# Antibody Fv designs against a HicA family addiction module toxin

The target is a HicA family addiction module toxin from Chloroflexota, or possibly one domain of it: MTISGRELMKLLEADGWTREGRWTHGVFYHKHFPGERRPRSTVVPDKSSALPRSTLGAILSAKQTGLGSKWLRDLMNS

The starting Fv, numbered sequentially along each chain (H: marks heavy, L: light, and unprefixed residues are the target's): VH: QVQLQESGPGLVAPSQSLSITCTVSGFSLLQYFVNWVRQPPGKGLEWLGMIFFDDNTMYNSALKSRLSISKDNSKSQVFLKMNSLHTDDTARYYCARLEGGRLDYWGQGTTLTVSS VL: DIVLTQSPASLSASVGETVTITCRASGNIDDELAWYQQKQGKSPQLLVYSASNLADGVPSRFSGSGSGTQYSLKINSLQPEDFGSYYCQHGYQYPLTFGGGTKLEIK

The two are predicted to dock like this:
Amino acid sequence: MTISGRELMKLLEADGWTREGRWTHGVFYHKHFPGERRPRSTVVPDKSSALPRSTLGAILSAKQTGLGSKWLRDLMNS
Amino acid sequence: QVQLQESGPGLVAPSQSLSITCTVSGFSLLQYFVNWVRQPPGKGLEWLGMIFFDDNTMYNSALKSRLSISKDNSKSQVFLKMNSLHTDDTARYYCARLEGGRLDYWGQGTTLTVSS
Amino acid sequence: DIVLTQSPASLSASVGETVTITCRASGNIDDELAWYQQKQGKSPQLLVYSASNLADGVPSRFSGSGSGTQYSLKINSLQPEDFGSYYCQHGYQYPLTFGGGTKLEIK
């Protein structure tokens, strides 16, 4: 499963994530989730080339967005 | 209702330090970013810095050596400290909430005058 | 740092006129531009965000437009309550910066 940072940024924005400026390694996103003390957040490299697998995995992980690979797979197959 | 209110010393002598408190209500400092902005009399707006929900900070680079922003989440307070004051630091100081690159709610501001 | 250049610095207009204020960025800000109104003695208030979205409660006679490095605020059918200062601000990267402001006076 291959996706660029720019493509992922569009999917995050469509999923209601808030862009909060450019940081050293990409664009900062956050989203409030019911019952959670802090917003979830991630930084996405703003590049047209494919994200490295480890970078994509970290962004989708429970430590960051918590969206998981299924969320992305379902959007890319729709 | 979302509210922010600044409180500070009003008048301070040159070379001394400023401490301003922003008290917020209607939202959690664990959920939102608070920014500091100042406005010298008759002049424009200058961003000073902000504090993240995880206590990390960013500062205006021209002022970074003199600025410190901190918060107390349980008291709903954000603190601005500025050292080595000059008369050019005379301004109205605002705190404001950041959301999506915009400052959607502002305090009334508090005036600091730096004069001997 | 991204510099925002606002023009004009001051403007006089009559009630009922249409006015346009411009904001030029020193680099692309990808529509991450906000406009604020500041009435004398008051705090700034958000008018427009993301270049073209009106904030809640802002009259439809206000509109924002632009892209890339060039942005505008338009006020149709100017009302007496519209006089004051207007500032643009970008949220594209840090530091956040403001334009120099435009003072709008009623003739």
């Amino acid at each position: 499963m291959t996706i660029s940072g720019r493509e992922l940024m569009k999917l995050l924005e469509a999923d209601g994530w808030t862009r909060e400026g450019r940081w050293t390694h990409g664009v900062f996103y956050h989203k409030h989730f019911p019952g959670e003390r802090r917003p979830r957040s991630t930084v996405v490299p703003d590049k047209s080339s494919a994200l490295p697998r480890s970078t994509l995995g970290a962004i989708l992980s429970a430590k960051q967005t918590g969206l998981g690979s299924k969320w992305l797979r379902d959007l890319m197959n729709s | 209702q979302v509210q922010l209110q600044e409180s500070g010393p009003g008048l301070v002598a040159p070379s001394q330090s400023l401490s301003i408190t922003c008290t917020v209500s209607g939202f959690s400092l664990l959920q939102y970013f608070v920014n500091w902005v100042r406005q010298p009399p008759g002049k424009g707006l200058e961003w000073l810095g902000m504090i993240f929900f995880d206590d990390n900070t960013m500062y205006n680079s021209a002022l970074k050596s003199r600025l410190s922003i901190s918060k107390d989440n349980s008291k709903s307070q954000v603190f601005l400290k500025m050292n080595s004051l000059h008369t050019d630091d005379t301004a109205r100081y605002y705190c404001a909430r950041l959301e999506g690159g915009r400052l959607d709610y502002w305090g009334q501001g508090t005036t600091l005058t730096v004069s001997s | 740092d991204i510099v925002l250049t606002q023009s004009p610095a001051s403007l006089s207009a009559s009630v009922g006129e249409t006015v346009t204020i411009t904001c030029r960025a020193s680099g692309n800000i990808d529509d991450e531009l906000a406009w604020y109104q500041q009435k004398q003695g008051k705090s700034p208030q958000l008018l427009v965000y993301s270049a073209s979205n009106l904030a809640d409660g802002v009259p439809s006679r206000f509109s924002g437009s632009g892209s890339g490095t060039q942005y505008s605020l338009k006020i149709n059918s100017l009302q007496p309550e519209d006089f004051g200062s207007y500032y643009c601000q970008h949220g594209y990267q840090y530091p956040l910066t403001f334009g120099g402001g435009t003072k709008l006076e009623i003739k």

All structures and effects on binding described here are computed predictions, and none is measured.

## The heavy-chain loops and the target's His32–Pro39 loop

The first step, H:Gln31Asn + H:Asp54Arg + H:Gly100Phe, is predicted to weaken binding greatly. In the starting design, H:Gln31 hydrogen-bonds to the backbone of Glu36 and Arg37, H:Asp54 grazes Arg38, and the H:Gly100 backbone bonds to Glu20. The variant has no reliable placement on the target. A shorter amide, a positive charge near Arg38 and a bulky ring in CDR-H3 are all plausible liabilities, but their effects cannot be separated.

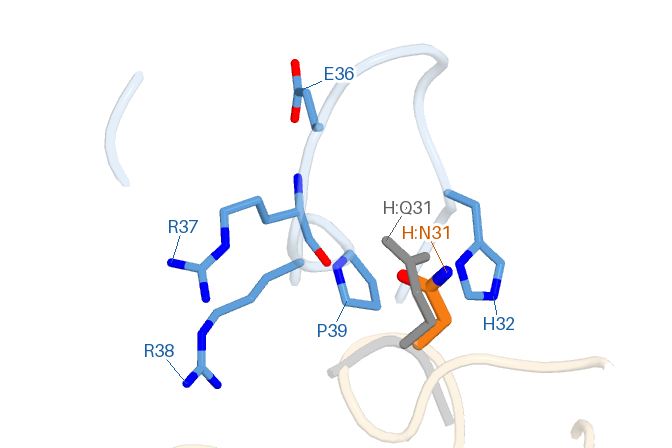
H:Gln31Asn, overlaid on the earlier pose near His32 and Glu36–Pro39, with the old side chain gray, the new one orange and target residues blue. In every panel, a dashed line is a polar contact in that particular model; the text follows the consensus of the predictions, so the two can differ.

With H:Phe53Trp + L:Glu32Gln + L:Gln93Glu, predicted affinity rises. The larger ring at H:53 in CDR-H2 keeps Phe28 and Pro39 and reaches His30, though the backbone bond to Arg38 goes. L:Gln32 still lies against Arg19, but its salt bridge is gone, as is that of L:Asp30, and L:Tyr92 picks up contact and a backbone bond there. L:Glu93 moves closer to Arg22, a reasonable partner for an acid. The three swaps carry forward together as the current lead.

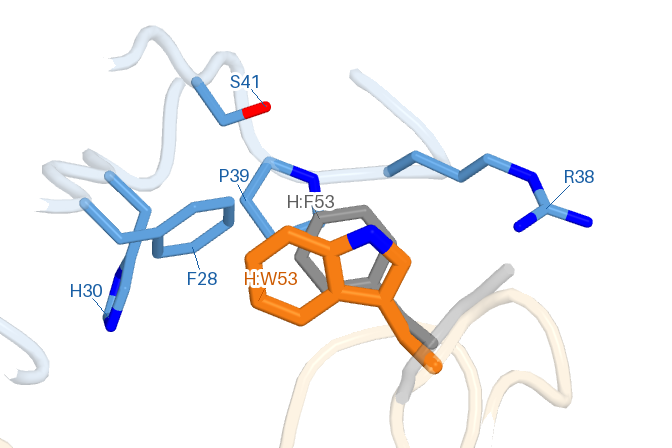
H:Phe53Trp with Phe28, His30, Arg38, Pro39 and Ser41.

H:Leu30Trp + H:Tyr32Phe + H:Gly100Leu underperforms badly in silico. In the current lead, H:Leu30 rests against Arg37 and H:Tyr32 against His32, while H:Gly100 bonds to Glu20. The variant's pose is too uncertain to read. This is another replacement of H:Gly100, although the CDR-H1 swaps could also be responsible.

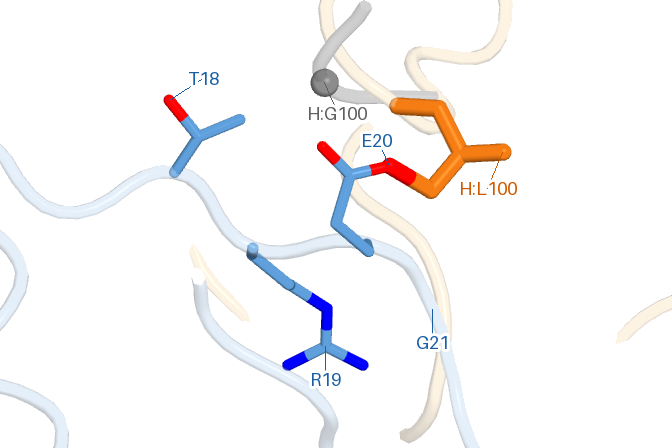
H:Gly100Leu beside Thr18, Arg19, Glu20 and Gly21.

For H:Phe33Met + H:Gly100Asp + L:Gly91Leu, predicted affinity falls steeply, and no dependable complex emerges. The step removes the ring that spans Glu20 and Phe28, puts an acid where the backbone meets the acidic Glu20, and adds bulk where L:Gly91 skims Arg19 and Gly21. Charge repulsion and crowding are both possible explanations.

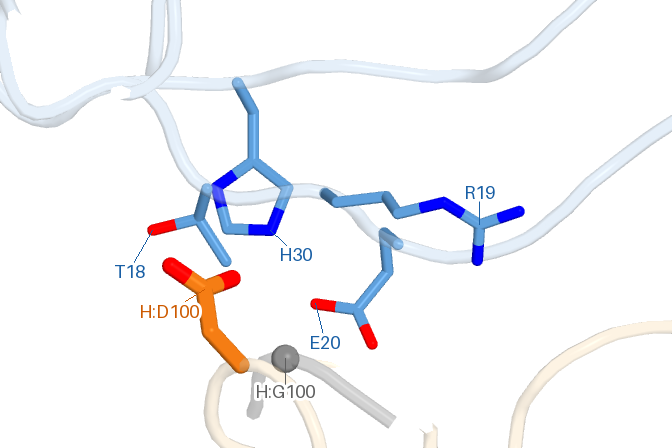
H:Gly100Asp, overlaid on the earlier pose, with Thr18, Arg19, Glu20 and His30.

H:Leu30Tyr + H:Gln31Tyr + L:Gln32Leu leaves predicted binding about level. H:Tyr30 adds a hydrogen bond to Arg37. H:Tyr31 keeps the bonds to the Glu36 and Arg37 backbone, bonds to His32 and covers more of that loop. L:Leu32 lies against Arg19 as glutamine did, and L:Asp30 regains its salt bridge. However, H:Tyr32 loses His32 and L:Tyr92 loses Arg19, so gains and losses may cancel. The current lead stays.

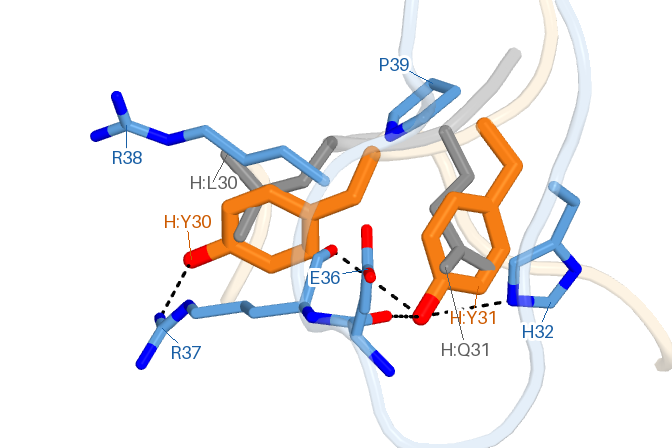
H:Gln31Tyr and H:Leu30Tyr along His32 and Glu36–Pro39.

## Around Glu20 and the target's strands

H:Leu98Thr + H:Glu99Met + L:Glu93Leu is predicted to weaken binding sharply. Methionine removes the like-charge pairing of H:Glu99 with Glu20, yet only brushes Thr18 and Glu20, and the smaller H:Thr98 nearly loses the Glu20 contact that leucine made. L:Leu93 stays against Arg22, but L:Tyr92 loses a hydrogen bond to that arginine and H:Gln31 its bond to Glu36. Relieving the repulsion apparently does not make up for looser contacts.

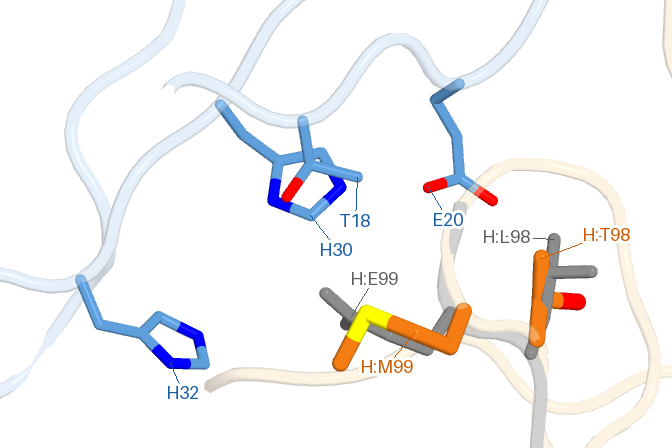
H:Glu99Met and H:Leu98Thr with Thr18, Glu20, His30 and His32.

H:Phe33His, on its own, makes predicted affinity fall a long way. Phenylalanine in this CDR-H1 position lies against Glu20 and Phe28, whereas the histidine variant finds no convincing pose. Since histidine is also aromatic, the site probably needs the larger, nonpolar face of phenylalanine.

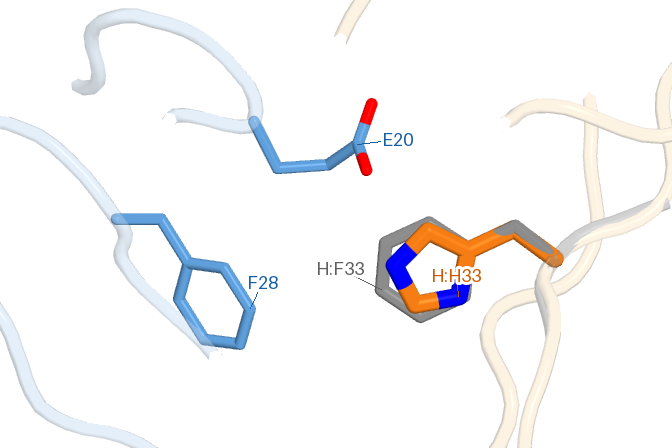
H:Phe33His, overlaid on the earlier pose, with Glu20 and Phe28.

The step H:Phe52Val + H:Leu98Tyr + L:Tyr92Leu underperforms by a wide margin in silico. H:Val52 hardly reaches Trp23, which phenylalanine contacted well. L:Leu92 in CDR-L3 keeps the main-chain bond to Arg22 but loses tyrosine's other contacts with Arg19 and Arg22. H:Tyr98 bonds to the Glu20 backbone and H:Glu99 now bonds to His30 and His32, while H:Gly101 lets go of Glu20. The new hydrogen bonds seem a poor trade for what is lost.

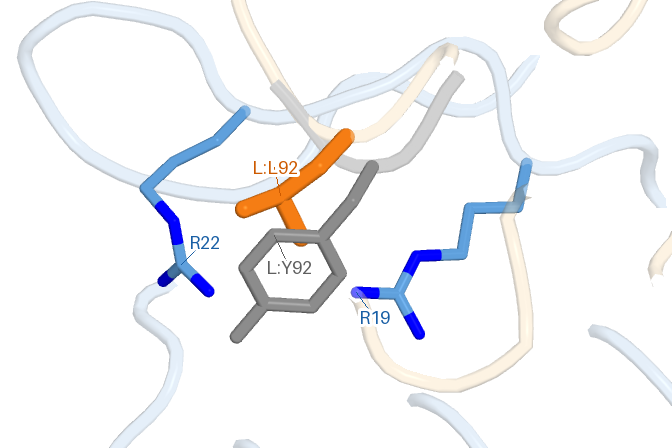
L:Tyr92Leu with Arg19 and Arg22.

The single swap H:Gly101Arg is predicted to weaken binding severely. Glycine bonds to Glu20 through its backbone, and although arginine might look like a good partner for that acid, the variant cannot be placed with confidence. The long side chain may disturb the CDR-H3 turn or be repelled by Arg19.

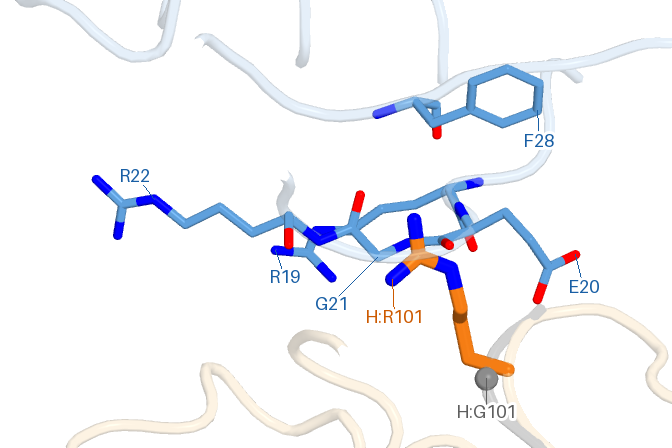
H:Gly101Arg, overlaid on the earlier pose, with Arg19–Arg22 and Phe28.

H:Trp53Phe + H:Met58Gln + H:Glu99Phe outperforms the current lead in silico. H:Phe99 replaces the acid near Glu20 with a ring that lies against Thr18 and His30. The restored H:Phe53 keeps Phe28 and Pro39 but releases His30, and H:Gln58 lacks methionine's steady contact with Trp23. Nearby, H:Phe33 gains His30 and H:Phe52 gains Phe28, while H:Gln31 loosens. Trading repulsion for aromatic contact at H:99 is an attractive explanation, though it is not isolated. All three swaps carry forward.

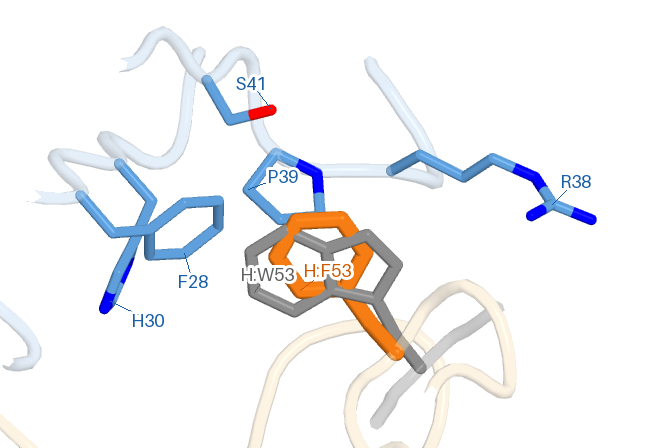
H:Trp53Phe with Phe28, His30, Arg38, Pro39 and Ser41.

With H:Gly101Asn alone, predicted affinity drops sharply. No trustworthy pose remains to show whether the backbone bond to Glu20 survives. Asparagine is small and neutral, so arginine's length and charge cannot be the whole problem at this position. The loop may depend on glycine's conformational freedom.

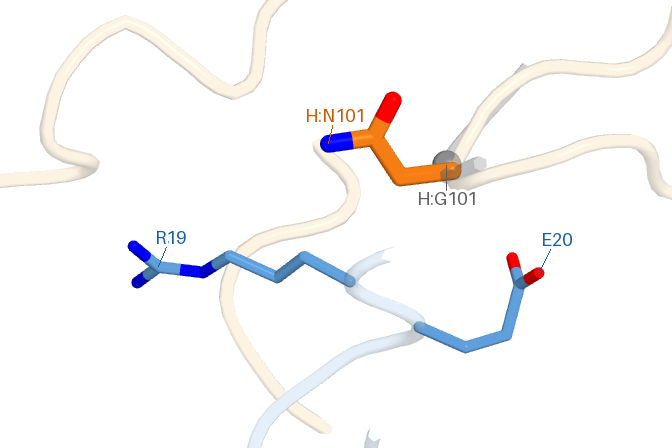
H:Gly101Asn, overlaid on the earlier pose, with Arg19 and Glu20.

## CDR-H2 and the Trp23–Phe28 surface

H:Gln31Arg + H:Phe52His + L:Glu93Pro is predicted to weaken binding substantially. H:Arg31 contacts His32 but loses glutamine's bond to the Arg37 backbone, and H:His52 keeps Trp23 without Phe28. L:Pro93 sits closer to Arg22, but its neighbour L:Tyr92 loses the main-chain bond to that residue and picks up Gly21, Val27 and Asp46. Proline may be distorting the pairing of CDR-L3 with the target strand.

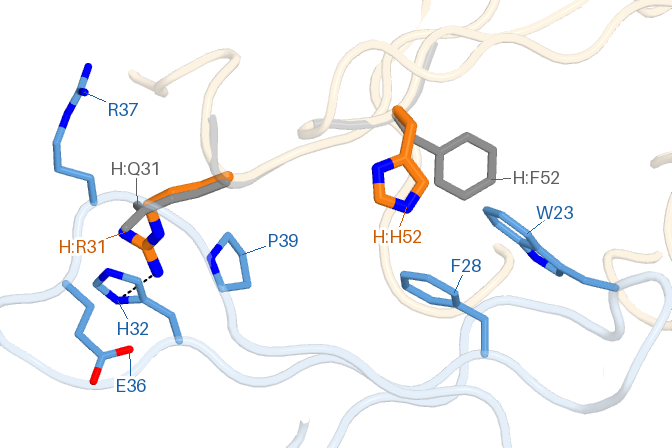
H:Gln31Arg and H:Phe52His with Trp23, Phe28, His32, Glu36, Arg37 and Pro39.

H:Phe52Thr by itself is predicted to strengthen binding. Threonine keeps Trp23 and gives up Phe28, as histidine did, so that loss alone is unlikely to explain the previous step. H:Leu30 gains Arg38, and H:Gln31 recovers Pro39 and its bond to Glu36, although it lies less closely against His32 and H:Phe33 loses His30. A smaller side chain may let the heavy chain settle differently against the target loop. The similarly sized valine came with other swaps and gives no clean comparison. This variant becomes the current lead.

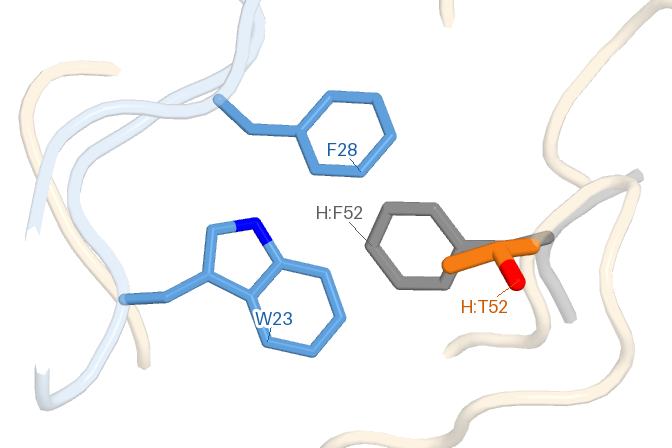
H:Phe52Thr with Trp23 and Phe28.

## The CDR3 loops, Arg19 and His30

Predicted affinity falls with H:Phe99Arg + H:Gly100His + L:Tyr92Gln. H:Arg99 gives up Thr18 and His30 and only grazes Glu20. H:His100 keeps the backbone bond to Glu20 and touches Thr18 and Arg19, so this position can physically hold a side chain. L:Gln92 bonds to Arg19 and the Arg22 main chain but lacks the ring that lay against both arginines. CDR-H1 also loosens from His32 and Glu36. Losing the two aromatic surfaces is a plausible cause.

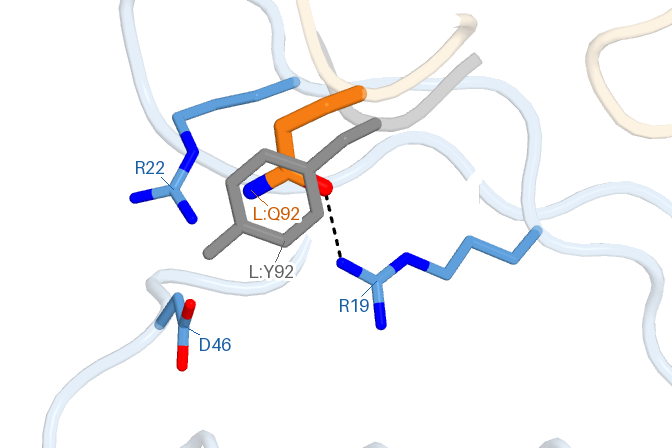
L:Tyr92Gln with Arg19, Arg22 and Asp46.

H:Asn56Leu + H:Gly101Tyr + L:Gly91Thr heavily underperforms the current lead in silico. H:Leu56 contacts Trp23 as asparagine did, and L:Thr91 just skims Gly21. H:Tyr101 retains the backbone bond to Glu20 and engages Arg19, but L:Tyr92 loses Arg19 and H:Phe99 loses Thr18. These exchanges hardly explain so large a drop, though it agrees with the other replacements of H:Gly101.

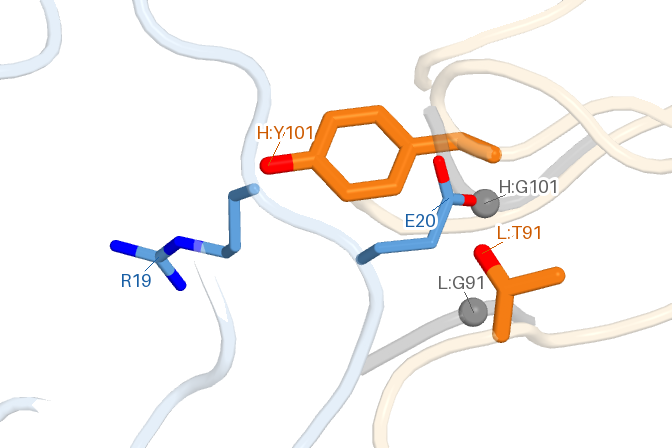
H:Gly101Tyr and L:Gly91Thr with Arg19 and Glu20.

H:Tyr32Arg + H:Phe53Arg + L:Tyr92Leu is predicted to weaken binding. H:Arg32 has no lasting contact where tyrosine met His32. H:Arg53 bonds to His30 and keeps Pro39, but loses Phe28, Ser41 and the backbone bond to Arg38, whose positive charge it now approaches. L:Leu92 again keeps only the main-chain bond to Arg22. Flat rings appear to suit this arginine-rich surface better than added positive charge.

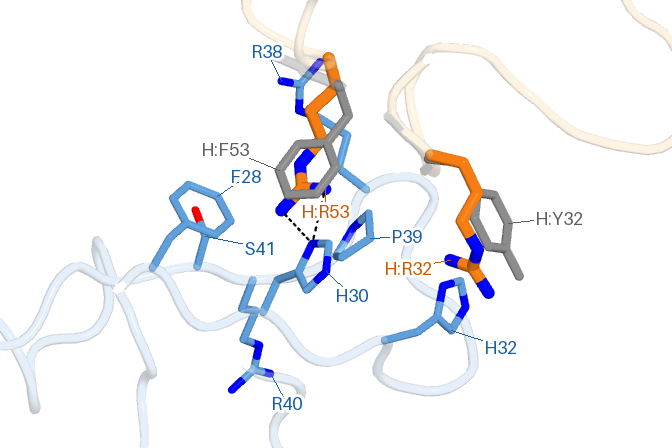
H:Phe53Arg and H:Tyr32Arg with Phe28, His30, His32 and Arg38–Ser41.

With H:Gln58Lys + H:Phe99His + L:Leu96Met, predicted affinity is essentially unchanged. H:Lys58 lies against Trp23, as glutamine does in the current lead, and neither residue at L:96 steadily touches the target. H:His99 keeps Thr18 but not His30, suggesting that a smaller ring is tolerated. L:Asp30 regains its salt bridge to Arg19 as L:Tyr92 withdraws, an exchange seen earlier without a net gain. These swaps are not kept.

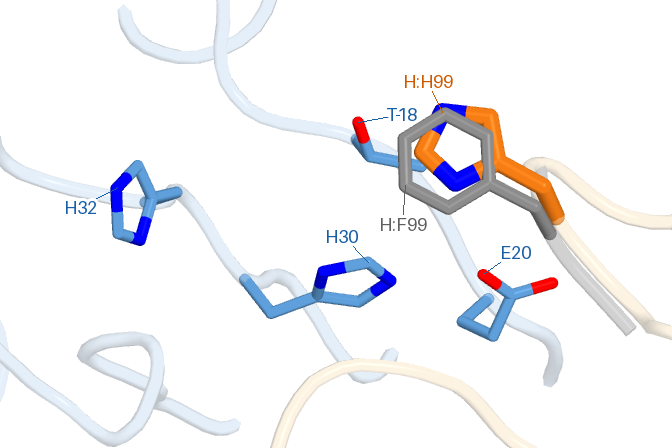
H:Phe99His with Thr18, Glu20, His30 and His32.

## The whole interface

The best design is the lead reached with H:Phe52Thr: VH: QVQLQESGPGLVAPSQSLSITCTVSGFSLLQYFVNWVRQPPGKGLEWLGMITFDDNTQYNSALKSRLSISKDNSKSQVFLKMNSLHTDDTARYYCARLFGGRLDYWGQGTTLTVSS VL: DIVLTQSPASLSASVGETVTITCRASGNIDDQLAWYQQKQGKSPQLLVYSASNLADGVPSRFSGSGSGTQYSLKINSLQPEDFGSYYCQHGYEYPLTFGGGTKLEIK

It differs from the start by H:Phe52Thr + H:Met58Gln + H:Glu99Phe + L:Glu32Gln + L:Gln93Glu and far outperforms it in silico, with a confidently modelled interface. Of these swaps, only H:Phe52Thr is tested alone.

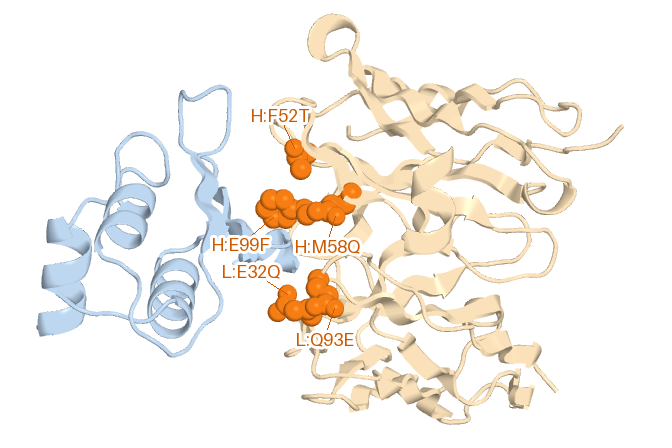
The final complex, with the target pale blue, the binder pale orange and side chains that differ from the start as orange spheres.

## What this target wants

Along the Thr18–Trp23 strand, the predictions favor backbone hydrogen bonds flanked by rings. H:Gly100 and H:Gly101 bond to Glu20, H:Leu98 lies against it, and H:Phe33 spans it and Phe28. The evidence for keeping H:Gly101 and H:Phe33 is direct, while that for H:Gly100 comes only from combined swaps. A ring at H:99, reaching Thr18, looks preferable to a charged residue. L:Tyr92 covers Arg19 and Arg22, and the untested L:Tyr94 bonds to the strand's backbone and touches Trp23. Beside Trp23, a small threonine at H:52 beats phenylalanine in silico.

Toward the His32–Pro39 loop, the predictions favor an aromatic H:53 over Phe28 and Pro39, H:Tyr32 against His32, and glutamine or tyrosine at H:31 to bond with the backbone. H:Asp54 and L:Glu93 form modelled salt bridges with Arg38 and Arg22, whereas salt bridges to Arg19 appear dispensable.

The changes to avoid, by these predictions, are replacing either CDR-H3 glycine, removing the phenyl ring at H:33 or the tyrosine at L:92, and adding arginine near the target's basic residues.